User: The target is a DUF4259 domain-containing protein from Rhodobacterales, possibly a single domain of it.

Target sequence: MSAWGTGSFDNDGALDFLADYREGTAAVVETVLRDIANLDDGTYIEADAGQAAMVAGEVIAACHDNPSEALDEDMLADLQTHRAAVVENLDLIDYAVTAIPKVLASETSEVAEFWENASPEDAEKFQNNAADLLTRLGDIV

Starting nanobody, numbered sequentially along the chain: QVQLVESGGALVQPGGSLRLSCAASGFTGPPILVRWYRQAPGKEREWVAGMFVPGGSKSYEDSVKGRFTISRDDARNTVYLQMNSLKPEDTAVYYCNVISERNYWGQGTQVTVSS

Backbone model:
Amino acid sequence: MSAWGTGSFDNDGALDFLADYREGTAAVVETVLRDIANLDDGTYIEADAGQAAMVAGEVIAACHDNPSEALDEDMLADLQTHRAAVVENLDLIDYAVTAIPKVLASETSEVAEFWENASPEDAEKFQNNAADLLTRLGDIV
Amino acid sequence: QVQLVESGGALVQPGGSLRLSCAASGFTGPPILVRWYRQAPGKEREWVAGMFVPGGSKSYEDSVKGRFTISRDDARNTVYLQMNSLKPEDTAVYYCNVISERNYWGQGTQVTVSS
């Protein structure tokens, strides 16, 4: 797993997802989250899929006017590239609040395992970032 | 409304054990993250342990790893910190932290490890 920080955008999985999202349509947001949300319990989630799900959640939150306070103006604009399509798709929030907890699951997610074994400072920061994302997604509904 | 009530803090000898409890009530949203922090006199509050409620992923501060265990009883909506092999440097007020729809803090429970 490649990451240079604890935030949702500080890794290669995020960069790959954002490239697809910017160059394509909002469909990648649904695909990434739905595929994880529909996994049987205990199915292992590779880092690329988990990292993409975290960014997809951030896209949903930003499109619903509840973005991370850490975003600069350019990143916020990027996340809102397909705002109308994201807001119009009423299933996305449910997929996100189902999928992201699976990304945070012990022993069945590479993302979770990585941050469990990080330095204490980074583990706490990751917890703050992930909990903040889930809180912001919950506020939409 | 929301209440977090810690208990279990006590005076113990080095090498002893304690179990801290944090009983939670009044939440309107599902819990996401449960944590324990501690603050020794004259020091800043420090993170001790955390656990995502969905999935159960746990992390610990280095000095407590292998000695402390965070856990949660879903039915009782209670968070625990099992503290083994206690040392004088573990002396602090321990605070429960729960994130759900908002970020909630308890009032703290005193742990003192002394001969």
């Amino acid at each position: 797993m490649s990451a240079w920080g604890t935030g949702s955008f500080d890794n290669d999985g995020a960069l790959d997802f954002l490239a697809d999202y910017r160059e394509g349509t909002a469909a990648v947001v649904e695909t990434v989250l739905r595929d994880i949300a529909n996994l049987d319990d205990g199915t292992y989630i590779e880092a690329d899929a988990g990292q993409a799900a975290m960014v997809a959640g951030e896209v949903i939150a930003a499109c619903h006017d509840n973005p991370s306070e850490a975003l600069d103006e350019d990143m916020l604009a990027d996340l809102q590239t397909h705002r109308a399509a994201v807001v119009e798709n009423l299933d996305l929030i449910d997929y996100a609040v189902t999928a992201i907890p699976k990304v945070l699951a012990s022993e069945t997610s590479e993302v979770a395992e990585f941050w469990e074994n990080a330095s204490p400072e980074d583990a706490e920061k990751f917890q703050n970032n992930a909990a903040d994302l889930l809180t912001r997604l919950g506020d939409i509904v | 409304q929301v209440q977090l009530v810690e208990s279990g803090g006590a005076l113990v000898q080095p090498g002893g054990s304690l179990r801290l409890s944090c009983a939670a009530s009044g939440f309107t949203g599902p819990p996401i993250l449960v944590r324990w922090y501690r603050q020794a006199p004259g020091k800043e509050r420090e993170w001790v342990a955390g656990m995502f409620v969905p999935g159960g992923s746990k992390s610990y501060e280095d000095s407590v790893k292998g000695r402390f265990t965070i856990s949660r009883d879903d039915a009782r909506n209670t968070v625990y910190l099992q503290m083994n092999s206690l040392k004088p440097e573990d002396t602090a007020v321990y605070y429960c932290n729960v994130i759900s729809e908002r970020n909630y803090w308890g009032q703290g429970t005193q742990v003192t490890v002394s001969s």

All structures and binding outcomes here come from computational prediction, not from measurement.

What does L33N in the binder's CDR1 do?

Advisor: The modelled interface deteriorates sharply. L33 rests against the target's Q127 and A131, and with asparagine there the nanobody has no reliable placement. A shorter, polar side chain probably covers the methyl group of A131 poorly. The starting sequence remains the working design.

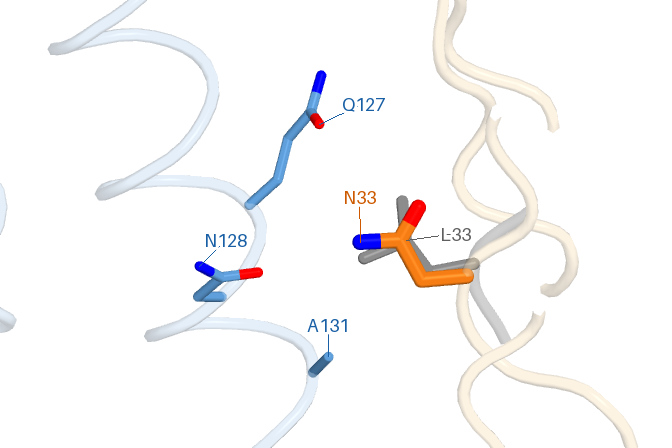
L33N near target Q127, N128 and A131, with the old side chain in gray, the new one in orange and the target's residues in blue. Throughout, dashed lines are the polar contacts of just the one model drawn; the description keeps to bonds found in a majority of the models.

User: How does S57R in CDR2 fare?

Advisor: It is strongly disfavored by the calculation and is dropped. The binder's S57 touches target S106 and E116 and hydrogen-bonds to the latter. Arginine could in principle pair with that glutamate, but no dependable complex emerges. A likely reason is that it is too long for the space serine occupies.

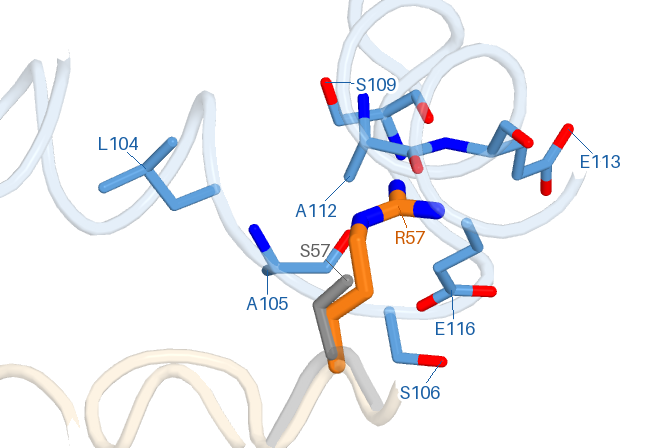
S57R overlaid on the earlier pose, near target L104, S106, A112 and E116.

User: What about G50N+G55D, both in CDR2?

Advisor: Computed binding falls steeply. In the working design, G50 only grazes target Q127, while G55 makes a backbone-to-backbone hydrogen bond with S106 in a target loop. The candidate's position on the target is uncertain. Glycine allows close approaches and unusual backbone angles, which either mutation could spoil, but their effects cannot be separated here.

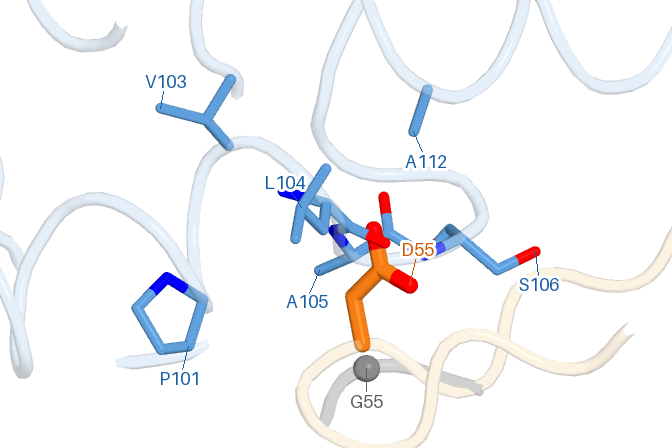
G55D overlaid on the earlier pose, near target P101, L104, A105 and S106.

User: And L33K+I99R, in CDR1 and CDR3?

Advisor: The calculation disfavors this pair by a wide margin. Binder L33 and I99 both lie against target A131, with L33 also reaching Q127, and the candidate yields no trustworthy pose. Although the target is acidic overall, this spot is nonpolar, so two charged side chains may be a poor match. Either mutation could be responsible.

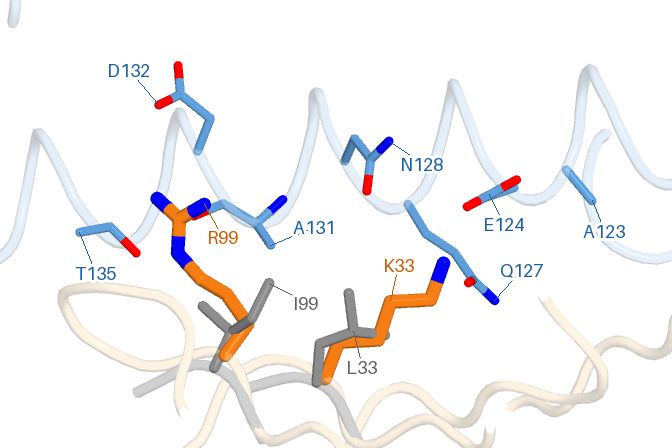
L33K+I99R overlaid on the earlier pose, near target Q127, N128, A131 and D132.

User: What happens with R35L?

Advisor: The modelled interface gets much worse. The binder's R35 hydrogen-bonds to target N128, which a leucine side chain cannot do, and the candidate settles into no clear binding mode. This part of the target helix, with E124, Q127 and N128, appears to need a polar partner. R35 stays.

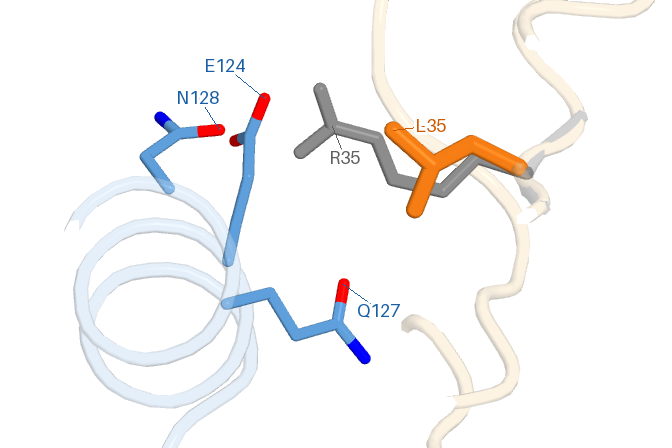
R35L overlaid on the earlier pose, near target E124, Q127 and N128.

User: How does I32L+G55A, in CDR1 and CDR2, compare?

Advisor: Computed binding goes far down. Binder I32 sits against target A131, L134 and T135, and G55 bonds to the backbone of S106. After the mutations, the prediction cannot place the nanobody with confidence. Leucine moves a branch point and alanine adds only a methyl group, so at least one site seems sensitive to small changes in shape.

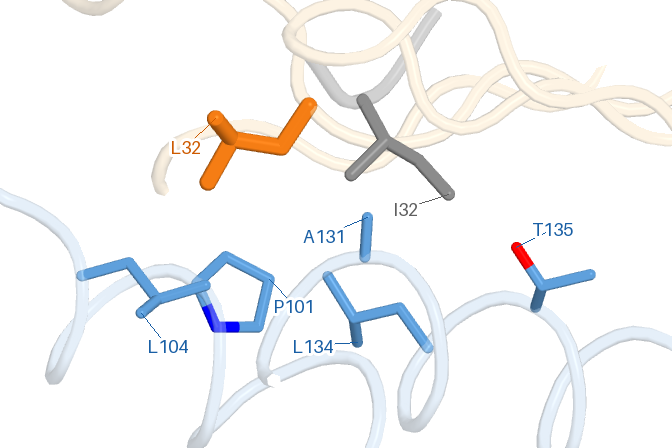
I32L near target P101, L104, A131, L134 and T135.

User: What does I32Q do?

Advisor: It is disfavored by the calculation, though less severely than the earlier candidates. The binder's Q32 still meets target L134 but gives up isoleucine's contacts with A131 and T135. A branched hydrocarbon probably fills this patch better than a flexible chain with a polar tip. The working design is still the starting sequence.

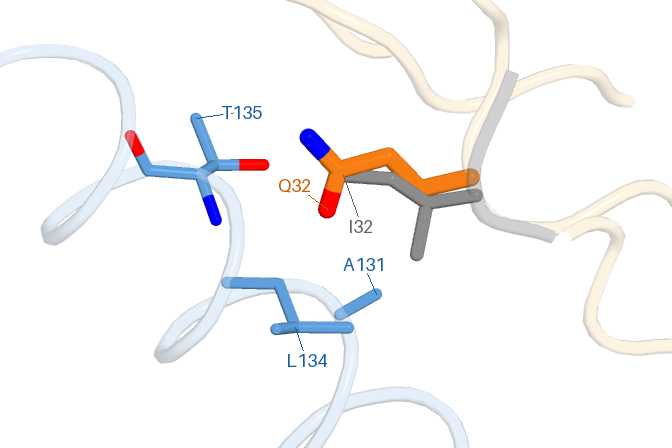
I32Q near target A131, L134 and T135.

User: And G50L?

Advisor: The modelled interface deteriorates badly. Binder G50 only brushes target Q127, yet leucine there leaves the complex without a convincing arrangement. The apparent gap may be too tight for a side chain, which would also fit the result with G50N+G55D. Glycine is kept.

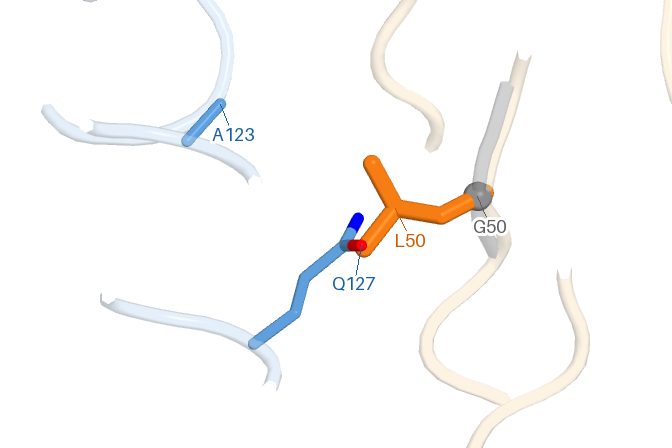
G50L overlaid on the earlier pose, near target A123 and Q127.

User: What comes of P54L in CDR2?

Advisor: Computed binding goes up, and this candidate becomes the working design. The binder's L54 leans on target P101, as the proline did. Elsewhere, the backbone of binder G50 gains a hydrogen bond to target Q127. Removing proline's rigid ring may let CDR2 settle differently, while leucine still offers a nonpolar surface to P101.

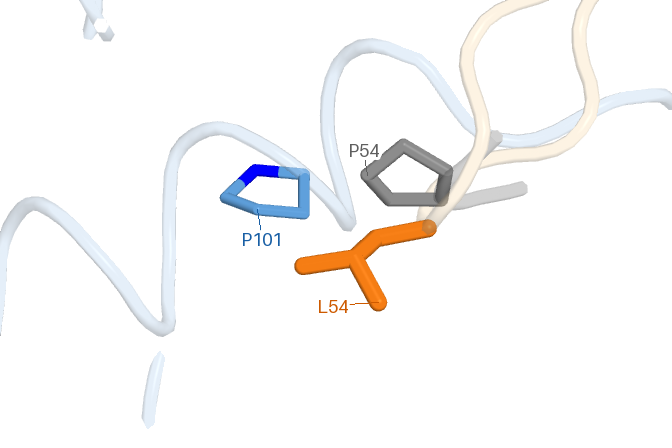
P54L beside target P101.

User: What about K58H+S100T, in CDR2 and CDR3?

Advisor: Computed binding is essentially unchanged, so the working design keeps only P54L. Binder K58 hardly meets target E116, whereas H58 forms a backbone hydrogen bond to it. T100 retains the backbone bond that S100 makes to target T135.

Nearby, binder F52 trades target F126 for A131, S57 trades its packing on E116 for L104, and S59 comes against E116. These gains and losses may simply offset one another.

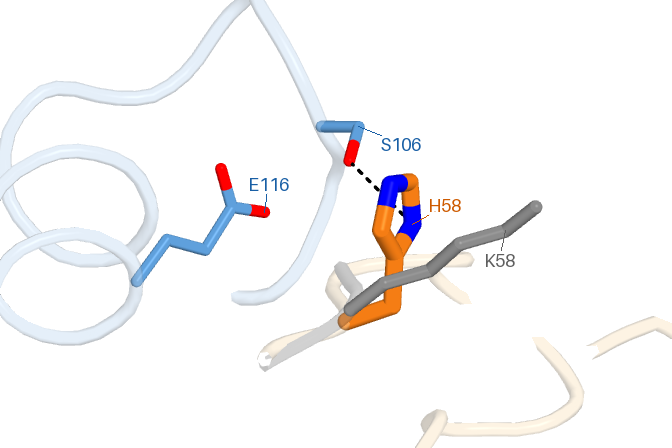
K58H near target S106 and E116.

User: How does F52Q in CDR2 fare?

Advisor: The calculation strongly disfavors it. The binder's F52 nestles among target L104, F126, Q127 and A130, and with glutamine no reliable pose is found. That largely hydrophobic site probably needs the broad nonpolar face of the ring, which an amide cannot supply.

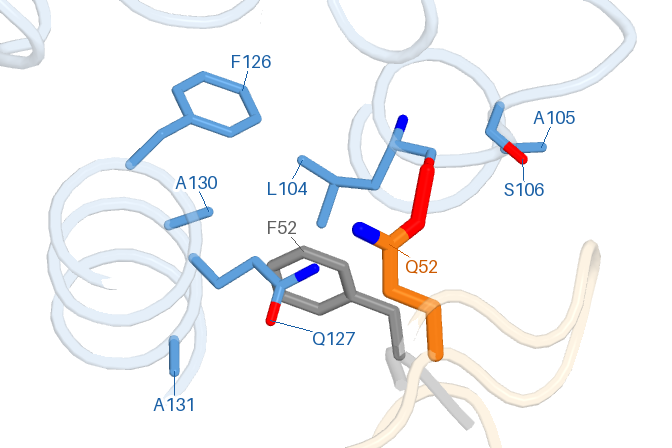
F52Q near target L104, F126, Q127 and A130.

User: And F52L+G56R?

Advisor: Computed binding drops a long way. Binder L52 keeps target L104, Q127 and A130 but misses F126. R56 merely skims target S106, where glycine skimmed both L104 and S106.

The losses spread: binder W47 loses its hydrogen bond to Q127, S57 loses the backbone bond it makes with L104 in the working design, and I99 leaves A131. Leucine may underfill the site, or arginine may distort the loop. Neither is carried forward.

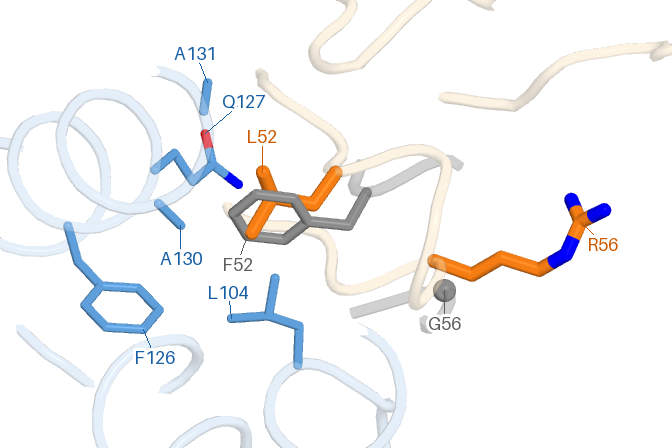
F52L+G56R near target L104, F126, Q127, A130 and A131.

User: What does S57L do?

Advisor: The modelled interface deteriorates greatly. Binder L57 keeps the backbone bond with target L104 and presses against L104, A112, E116 and F126, but serine's hydrogen bond to E116 is gone. Binder G50 also loses its bond to Q127, and F52 shifts from F126 to A131.

The extra packing does not compensate. Taken with S57R, this suggests that the position needs a small side chain able to hydrogen-bond to E116.

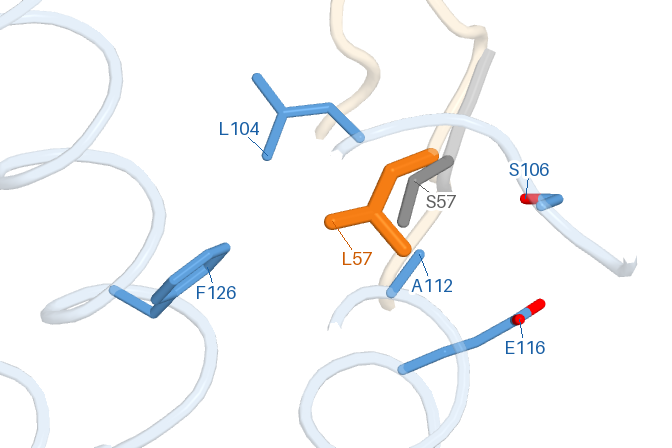
S57L near target L104, S106, A112, E116 and F126.

User: What happens with K58E+S59G in CDR2?

Advisor: The modelled interface improves, and both mutations join P54L in the working design. Binder E58 makes a backbone hydrogen bond to target E116, which K58 scarcely touched. S59 lay at the fringe of target W115, E116, A123 and Q127, while G59 only grazes Q127. Binder W47 gains contact with A123, S57 adds packing on L104, and F52 moves from F126 to A131.

Removing the serine side chain may allow a closer fit, but neither mutation can be credited alone. The new backbone bond is unlikely to be the whole explanation, since it also appears with K58H+S100T, where computed binding stays level.

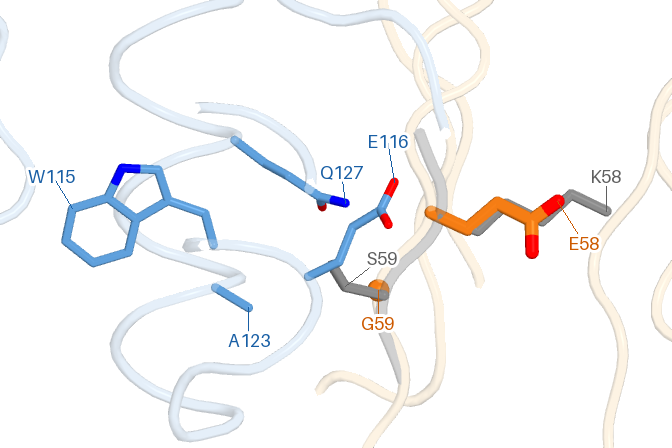
K58E+S59G near target W115, E116, A123 and Q127.

User: How about L54I+S57R?

Advisor: This pair is heavily disfavored by the calculation. In the working design, binder L54 contacts target P101, and S57 both touches and hydrogen-bonds to L104 and E116. The candidate has no well-defined place on the target. S57R alone behaves the same way in the starting sequence, making it a plausible cause, though L54I may contribute.

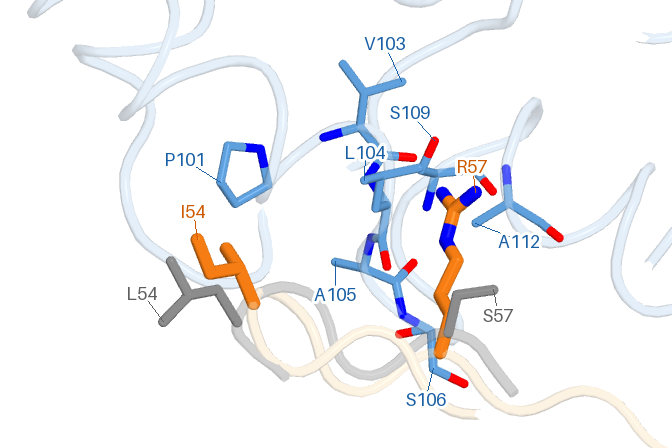
L54I+S57R overlaid on the earlier pose, near target P101, L104, S106 and A112.

User: And L54I by itself?

Advisor: Computed binding goes down, less steeply than with the pair, so L54 stays. The binder's I54 touches target P101 just as leucine does, and the contacts do not explain the difference. Isoleucine branches next to the backbone and might constrain the loop, as proline may have done.

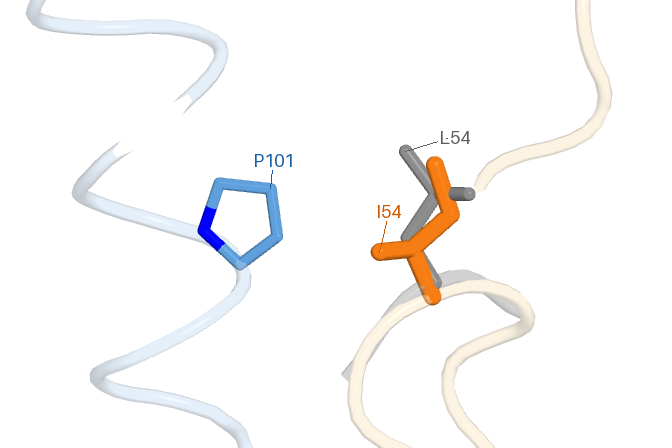
L54I beside target P101.

User: Which design comes out best overall?

Advisor: The working design with P54L+K58E+S59G. Its computed binding is far better than that of the starting nanobody, and its interface is predicted with confidence.

Final sequence: QVQLVESGGALVQPGGSLRLSCAASGFTGPPILVRWYRQAPGKEREWVAGMFVLGGSEGYEDSVKGRFTISRDDARNTVYLQMNSLKPEDTAVYYCNVISERNYWGQGTQVTVSS

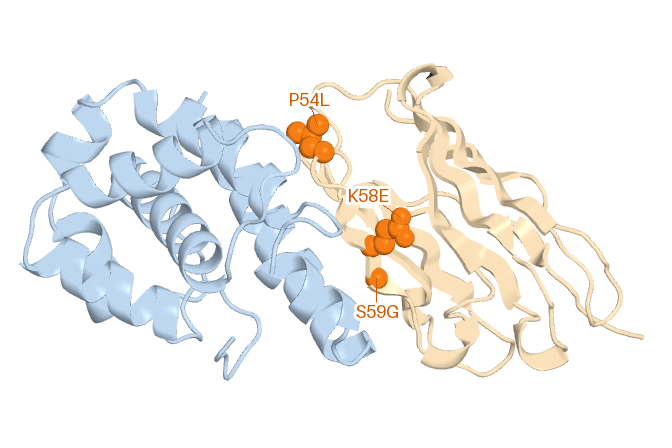
The whole final complex, with the target in pale blue, the binder in pale orange and the side chains of P54L+K58E+S59G as orange spheres.

User: What does this target want from a binder?

Advisor: The predictions favor well-fitted nonpolar side chains against the target's last helix and the nearby P101 and L104. On the binder, that means the aromatic F52 among target L104, Q127, A130 and A131, I32 against A131, L134 and T135, and L33 against Q127 and A131. Binder I99 also covers A131, though it is never varied alone. At binder position 54, facing P101, leucine is preferred to both proline and isoleucine.

They also favor specific polar partners: binder R35 for target N128, and the small S57 for E116. The framework residues Y37, W47 and D62 meet the stretch from target P120 to Q127, but their importance is untested. Backbone hydrogen bonds from binder G50, G55, S57, E58 and S100 reach target Q127, S106, L104, E116 and T135, respectively, and E58 with G59 is favored as a pair.

The calculations argue against polar side chains at binder positions 32, 33 and 52, leucine at 35, and bulk at 50 or 57. G55 and G56 are safest left alone, although the evidence there comes only from paired mutations. Despite the target's acidity, no candidate that adds a lysine or arginine is favored.